The target is the metallopeptidase ImmA of Flavonifractor plautii: MDTKVIAEAMCRKYETRNPFDLAASLGIIVLHEPLGEILGYYNRCYKQKFIHINEELDGYLATFTCAHEVAHAILHPNLSTPFLRAHTRFSVEKFENEADRFALDFLYDDNELLPFLERTISDAAAYMGVPQRLAKYRMGTISLF

The starting design is an 87-residue minibinder: MSEEVERLERELEEAYEALIEALERYPLDSEEVREALYRIHQVRAELREALGLPPYKPAPSRVKVEYRGEVVPFPFPYGFDGYRARR

The predicted pose of the binder on its target:
Amino acid sequence: MDTKVIAEAMCRKYETRNPFDLAASLGIIVLHEPLGEILGYYNRCYKQKFIHINEELDGYLATFTCAHEVAHAILHPNLSTPFLRAHTRFSVEKFENEADRFALDFLYDDNELLPFLERTISDAAAYMGVPQRLAKYRMGTISLF
Amino acid sequence: MSEEVERLERELEEAYEALIEALERYPLDSEEVREALYRIHQVRAELREALGLPPYKPAPSRVKVEYRGEVVPFPFPYGFDGYRARR
Repeated sequence: MDTKVIAEAMCRKYETRNPFDLAASLGIIVLHEPLGEILGYYNRCYKQKFIHINEELDGYLATFTCAHEVAHAILHPNLSTPFLRAHTRFSVEKFENEADRFALDFLYDDNELLPFLERTISDAAAYMGVPQRLAKYRMGTISLF
Repeated sequence: MSEEVERLERELEEAYEALIEALERYPLDSEEVREALYRIHQVRAELREALGLPPYKPAPSRVKVEYRGEVVPFPFPYGFDGYRARR
């Protein structure tokens, strides 16, 4: 799945790289609430999509978590994650990787990241507010043309 | 999975349905929406206990709902346990 193509299409259609704005445009209910140890999850009840964000999150982590859960709403709408399954080890690594990739593809455009091509992955990760493995992915997807 | 966990998962689904119904009938900042949010939290707290997970911290909570461009806070300054005591 080419998450960058999909993320760019969402950016163009809704004229935003803010995942909370994207969720609003898609009619998703976003709940900021106590979630204990988990960062967030996506579920669907009947036709209504929900995104749950741990109320303790702030800054980059809240924004990235929102983008990750919106990715599930777009890419994996039927892979609803009930509260119980958010606390189990059961997860499909492929779908989680796709959601992480969409999140970075949506949050940052290539032009914003160009200065980091001459910097370390650690610098890029600090800028994006994500672990180095995700920053390495995103820097590897930059189109130079 | 125990029968209690399965029952609580069904109750949680019903609590989400109640929130959807409240959002259709009442303003986003209504007590009816707050009560639906409170019920979801009650079921979650029971589900965490049934799963052997740590309880939520007994602390103030600032639940927020974002829906269709509106952001409405639902403060629980005495936590969820204190909400029932105030009603």

The binder's first strand pairs with the target strand carrying Val30 and His32. Its first two helices cover the target's sheet around Tyr41, Phe50 and His52 and a helical patch at Phe83 and Leu84. All structures and binding outcomes described here are computational predictions, not measurements.

The starting design is the initial template, and changes always refer to the binder. The first mutant combines p.Arg44Pro and p.Arg62Tyr. Arg44 forms a salt bridge with target Glu33 and hydrogen bonds to target Tyr41 and His52, while Arg62 makes a backbone bond to target Glu55. It is predicted to bind more weakly. Both new residues only graze the target, and the binder shifts. Proline cannot replace arginine's polar links and probably disturbs the second helix.

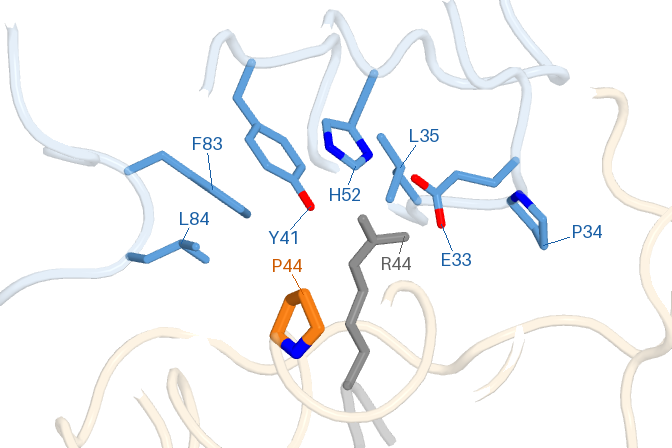
The p.Arg44Pro change, old side chain gray and new orange, with target residues including Glu33, Tyr41 and His52 in blue. Only one of the repeated predictions is pictured each time, with dashes for its possible hydrogen bonds; the discussion ignores those that don't recur across predictions.

Next, p.Val5Ile, p.Arg44Lys and p.Lys64Pro alter a contact with target Leu84, the same arginine, and a residue paired with target His32. The modelled interaction gets much weaker, with no reliable placement. Proline lacks the amide hydrogen used in strand pairing and lysine offers fewer hydrogen bonds than arginine, so either could contribute.

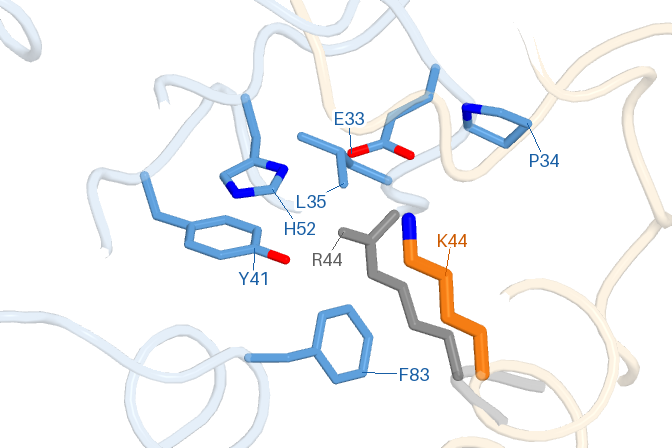
The p.Arg44Lys change laid onto the template's pose, near target Glu33, Tyr41 and His52.

The pair p.Glu9Gly and p.Val65Thr replaces residues resting on target Leu84 and Leu31, respectively. It is expected to hurt badly, and the binder's position becomes uncertain. Glycine may loosen the first helix, while threonine brings a hydroxyl to a nonpolar contact.

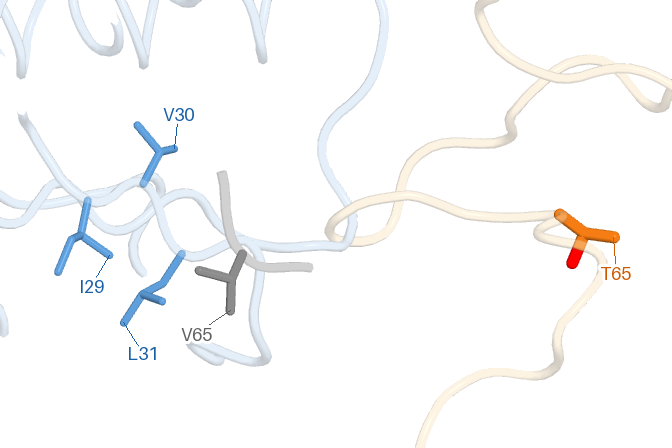
The p.Val65Thr change overlaid on the template's pose, beside target Ile29, Val30 and Leu31.

Another mutant carries p.Leu47Lys, p.Ser61Pro and p.Glu66Asp. Leu47 touches target Phe83, Ser61 hydrogen bonds to target Glu55, and Glu66 bonds to target Val30 and His32. Predicted binding is far weaker, without a dependable pose. A charge against the phenyl ring, a constrained strand and a shorter acid are all plausible causes.

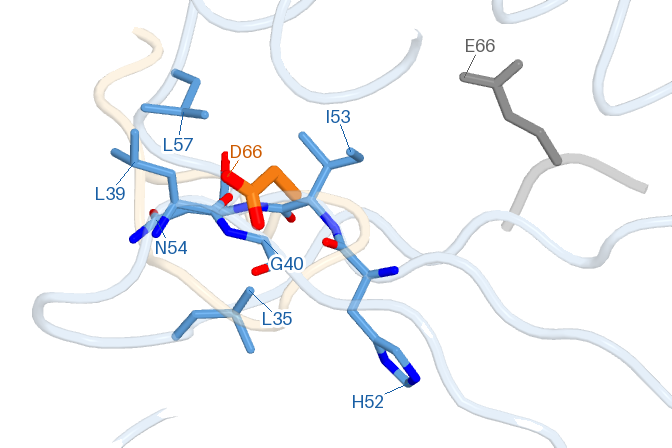
The p.Glu66Asp change laid onto the template's pose, with target Leu35, His52 and Asn54.

Three glutamates reverse charge in p.Glu6Arg, p.Glu17Arg and p.Glu70Arg. Only Glu17, on the first helix, brushes the target, at Cys45. This mutant is predicted to bind more tightly and becomes the template. Arg17 lies against target Tyr46, and arginine suits aromatic faces, although the altered overall charge may also matter.

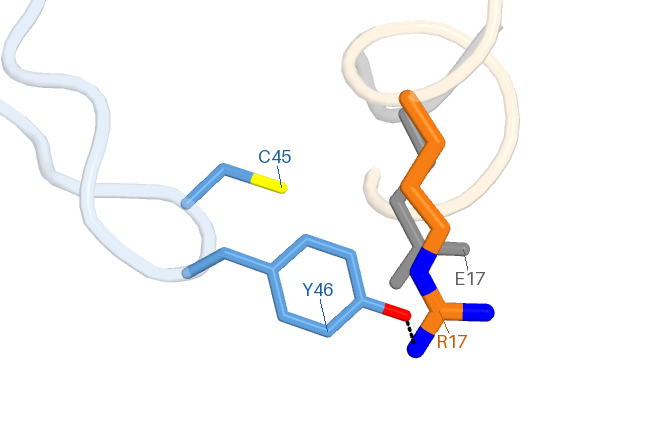
The p.Glu17Arg change beside target Cys45 and Tyr46.

On its own, p.Val65Leu lengthens the strand residue facing target Leu31. The modelled interaction gets stronger, and the change is kept. Leu65 retains that contact and binder Leu37 joins it, suggesting a better-filled hydrophobic cluster, though binder Glu66 leaves target Phe20.

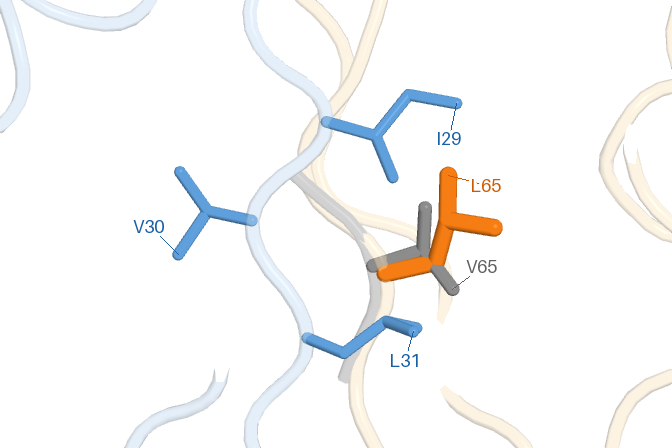
The p.Val65Leu change with target Ile29, Val30 and Leu31.

On either side, p.Lys64Thr and p.Glu66Trp replace residues that both lean on target His32. Together they are expected to hurt. Strand pairing survives and Trp66 reaches target Phe20, but the histidine loses the lysine's packing and the glutamate's hydrogen bond, which may outweigh that gain.

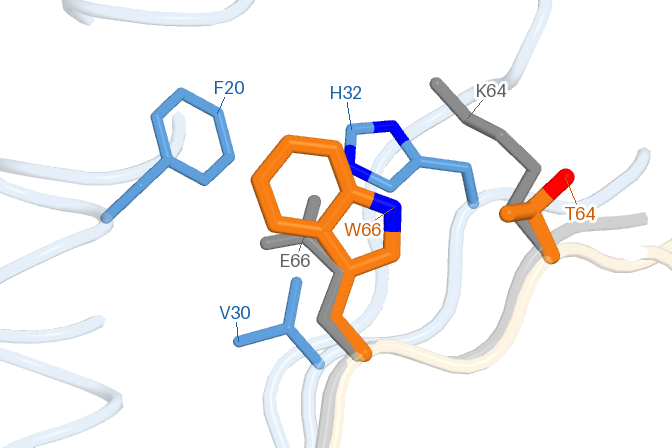
The p.Lys64Thr and p.Glu66Trp changes near target Phe20, Val30 and His32.

The changes p.Arg17Lys, p.Leu37Asp and p.Glu66Met affect contacts with target Tyr46, Leu31 and His32, respectively. The mutant is predicted to bind much more weakly and has no trustworthy pose. Aspartate within the leucine cluster is a likely liability, though it is not tested alone.

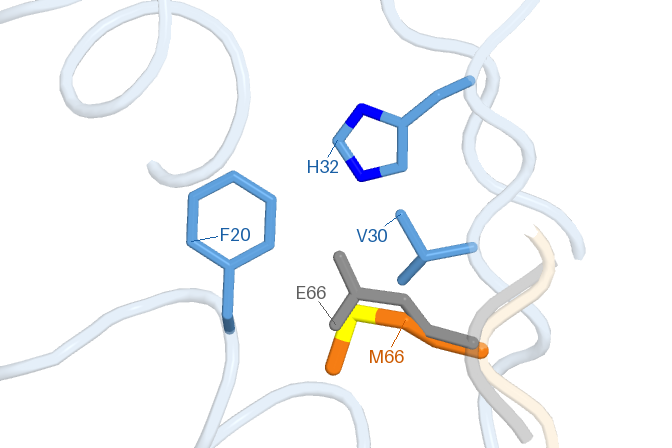
The p.Glu66Met change with target Phe20, Val30 and His32.

In the second strand, p.Phe76Tyr adds a hydroxyl to a residue with no lasting target contact. The modelled interaction weakens sharply. Tyr76 makes no lasting contact either, so the interface does not explain the result.

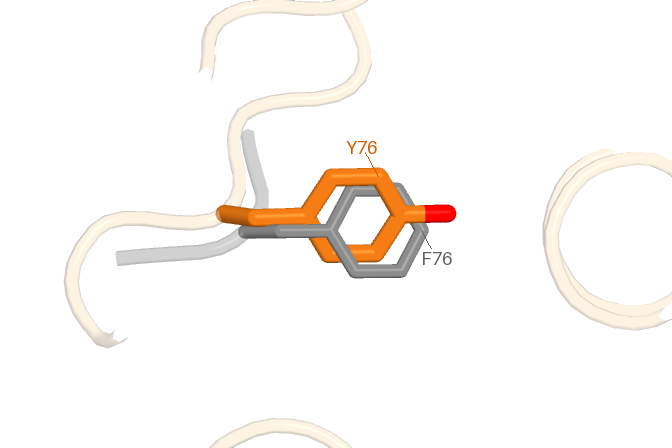
The p.Phe76Tyr change, with no target residue near enough to draw.

A further mutant joins p.Glu13Met, at a residue grazing target Cys45, with p.Lys64His and p.Glu66Phe, which replace the partners of target His32. It is expected to hurt greatly, and no clear arrangement emerges. Disturbing the histidine's neighbours may again be costly.

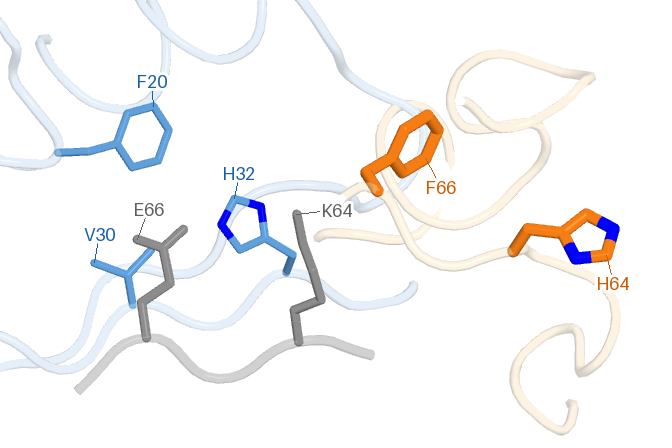
The p.Lys64His and p.Glu66Phe changes overlaid on the template's pose, near target Phe20, Val30 and His32.

The single change p.Tyr16Asn replaces a first-helix residue that hydrogen bonds to target Tyr41 and His52 and lies against target Asn43, Cys45 and Phe50. Much weaker binding is predicted. Of these partners, Asn16 keeps only the cysteine. It is probably too short to cover the sheet or reach the hydroxyl's partners.

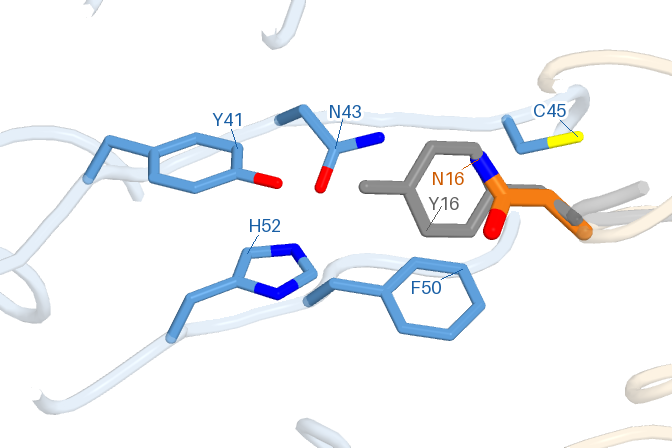
The p.Tyr16Asn change among target Tyr41, Asn43, Cys45, Phe50 and His52.

In the loop after the second helix, p.Tyr56Leu replaces a ring resting on target Leu35 and Gly36. The modelled interaction gets far weaker. Leu56 keeps target Leu35 but exchanges the glycine for target Phe83, and binder Arg62 loses its backbone bond. A flat ring may fit better over glycine's exposed backbone.

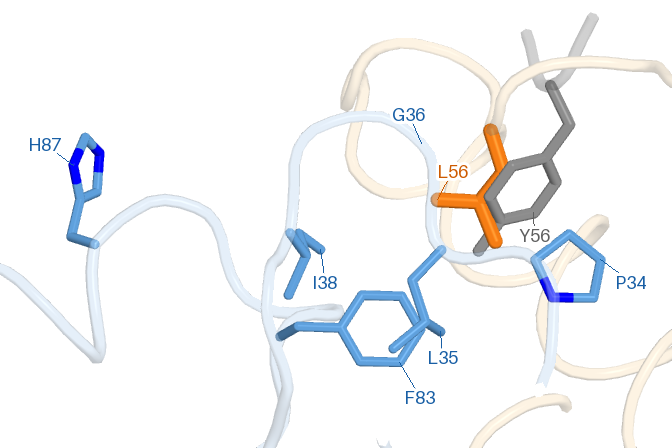
The p.Tyr56Leu change near target Leu35, Gly36 and Phe83.

With p.Leu47Pro and p.Lys64Arg, the partners of target Phe83 and His32 change together. The pair is expected to hurt severely. Arg64 adds a hydrogen bond to the histidine, but Pro47 touches target Leu84 instead, and binder Arg48 loses its salt bridge to target Glu37. Proline plausibly distorts the second helix.

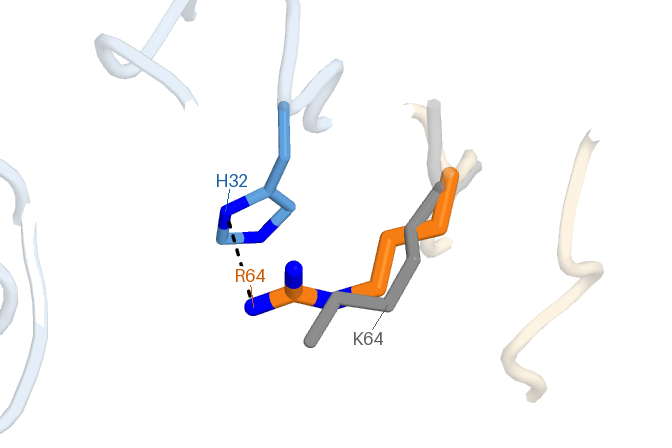
The p.Lys64Arg change beside target His32.

Next come p.Leu19Met, p.Arg48Tyr and p.Ser61Lys, at residues engaging target Phe50, Glu37 and Glu55, respectively. This mutant is predicted to bind far more weakly. Tyr48 meets target Phe83 and His87 but cannot form the salt bridge, Met19 only skims its partner, and Lys61 disengages. The lost polar links probably contribute.

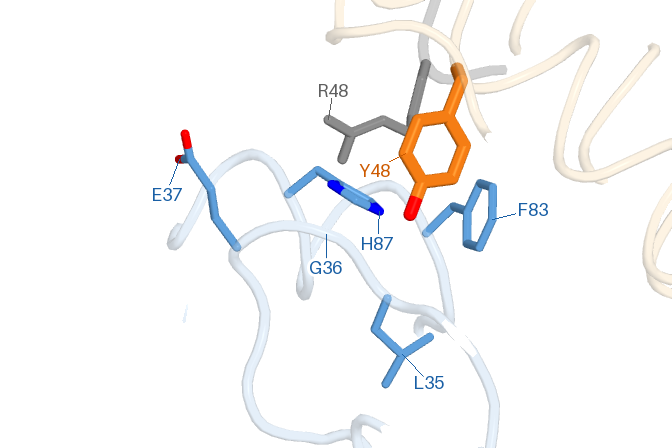
The p.Arg48Tyr change with target Glu37, Phe83 and His87.

The changes p.Ile20Val and p.Leu37Phe shrink a residue touching target Cys45, Gln48 and Phe50 and enlarge one touching target Leu31. The modelled interaction becomes much weaker. Val20 loses the cysteine, while Phe37 extends to target Glu33, which binder Val63 no longer touches. A gap at one site or crowding at the other could be responsible.

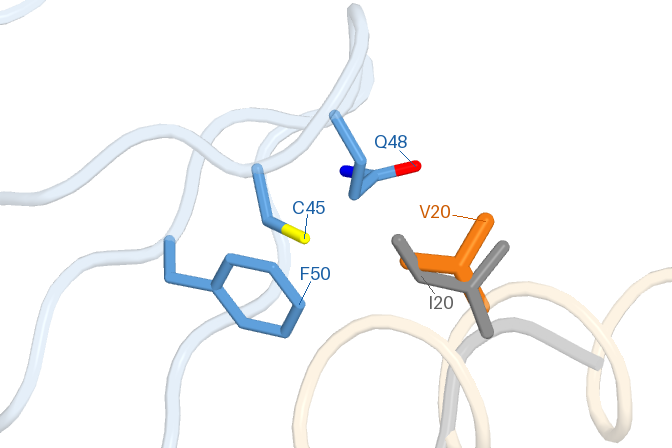
The p.Ile20Val change against target Cys45, Gln48 and Phe50.

In p.Glu9Met and p.Ala59Lys, the helical glutamate only brushes target Leu84 and the loop alanine has no regular partner. The pair is expected to help, and both enter the template. Met9 settles against that leucine and Lys59 forms a salt bridge with target Glu56. Each suits its surroundings, and either may supply the gain.

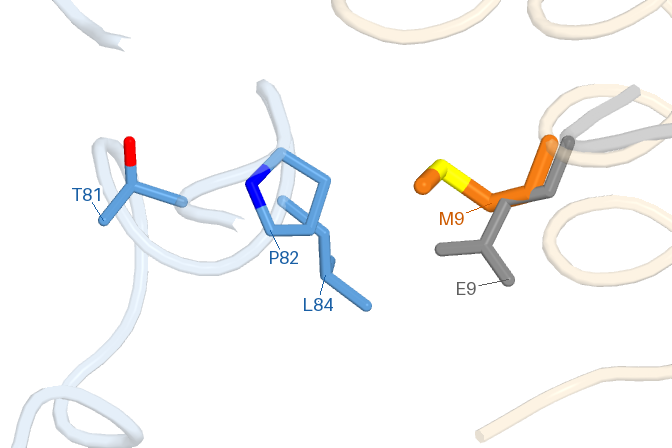
The p.Glu9Met change near target Thr81, Pro82 and Leu84.

Back on the first strand, p.Leu65Phe and p.Glu66Ser alter residues spanning target Val30, Leu31 and His32. Predicted binding falls steeply, leaving the pose unresolved. The ring may overfill a space suited to leucine, and serine may not reach the histidine.

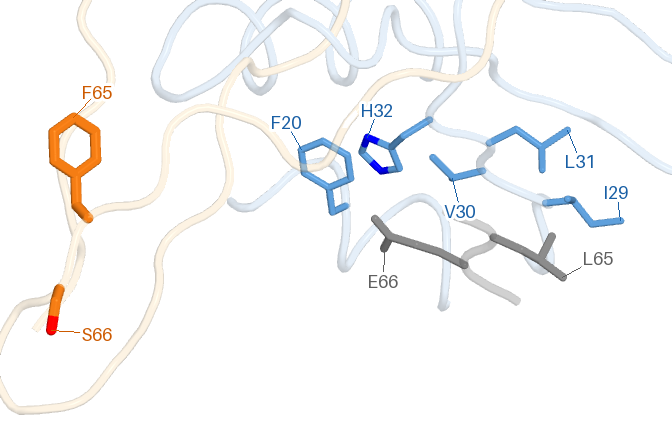
The p.Leu65Phe and p.Glu66Ser changes laid onto the template's pose, along target Val30, Leu31 and His32.

Another mutant combines p.Glu13Phe, p.Arg17Lys and p.Arg48Glu. Glu13 skims target Arg44 and Cys45, Arg17 now hydrogen bonds to target Tyr46, and Arg48 links target Glu37 and His87. It is predicted to bind much more weakly. Phe13 and Lys17 both touch the tyrosine and Glu48 touches target Phe83, but the arginines' polar bonds disappear. Repulsion from target Glu37 may add to the cost.

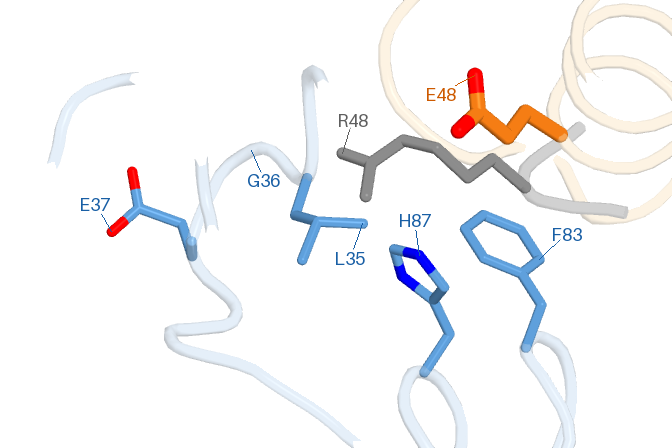
The p.Arg48Glu change with target Glu37, Phe83 and His87.

The pair p.Glu66Lys and p.Tyr67Ile replaces the acid bonded to target His32 and the ring lying on target Ile29. The modelled interaction gets far weaker, and the binder cannot be placed reliably. Losing a hydrogen-bond acceptor or the ring's broad surface could unsettle the strand.

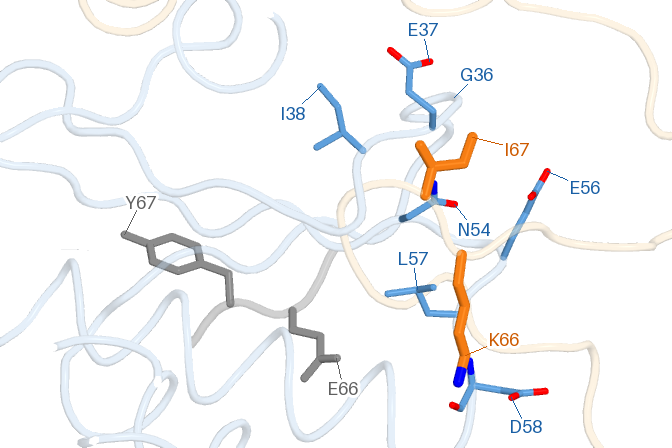
The p.Glu66Lys and p.Tyr67Ile changes overlaid on the template's pose, with target Glu37, Glu56 and Asp58.

The best design carries p.Glu6Arg, p.Glu9Met, p.Glu17Arg, p.Ala59Lys, p.Val65Leu and p.Glu70Arg. It has a confidently modelled interface and is predicted to bind far more tightly than the start: MSEEVRRLMRELEEAYRALIEALERYPLDSEEVREALYRIHQVRAELREALGLPPYKPKPSRVKLEYRGRVVPFPFPYGFDGYRARR

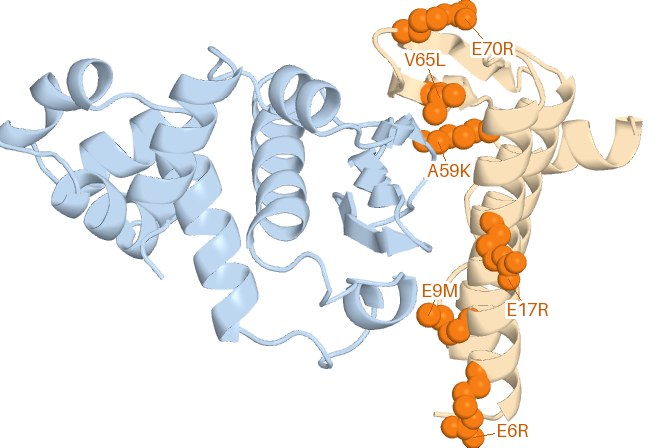
The final complex, target pale blue and binder pale orange, with side chains that differ from the start as orange spheres.

Against this target, the predictions favor a binder strand paired with target Val30 and His32, with leucine at binder position 65 joining Leu37 over target Leu31. Single changes also support Tyr16 on the target's sheet, Tyr56 over its loop and, for unclear reasons, Phe76.

Combined changes give less direct support to nonpolar binder residues at 9, 20 and 47, Arg17 against target Tyr46, and Lys64 and Glu66 around target His32. They also favor positive charges, with binder Arg44, Arg48 and Lys59 facing target Glu33, Glu37 and Glu56, respectively. The predictions argue against proline in the contacting helix or strand, polar groups in the leucine cluster, and giving up salt bridges or hydrogen bonds for extra bulk.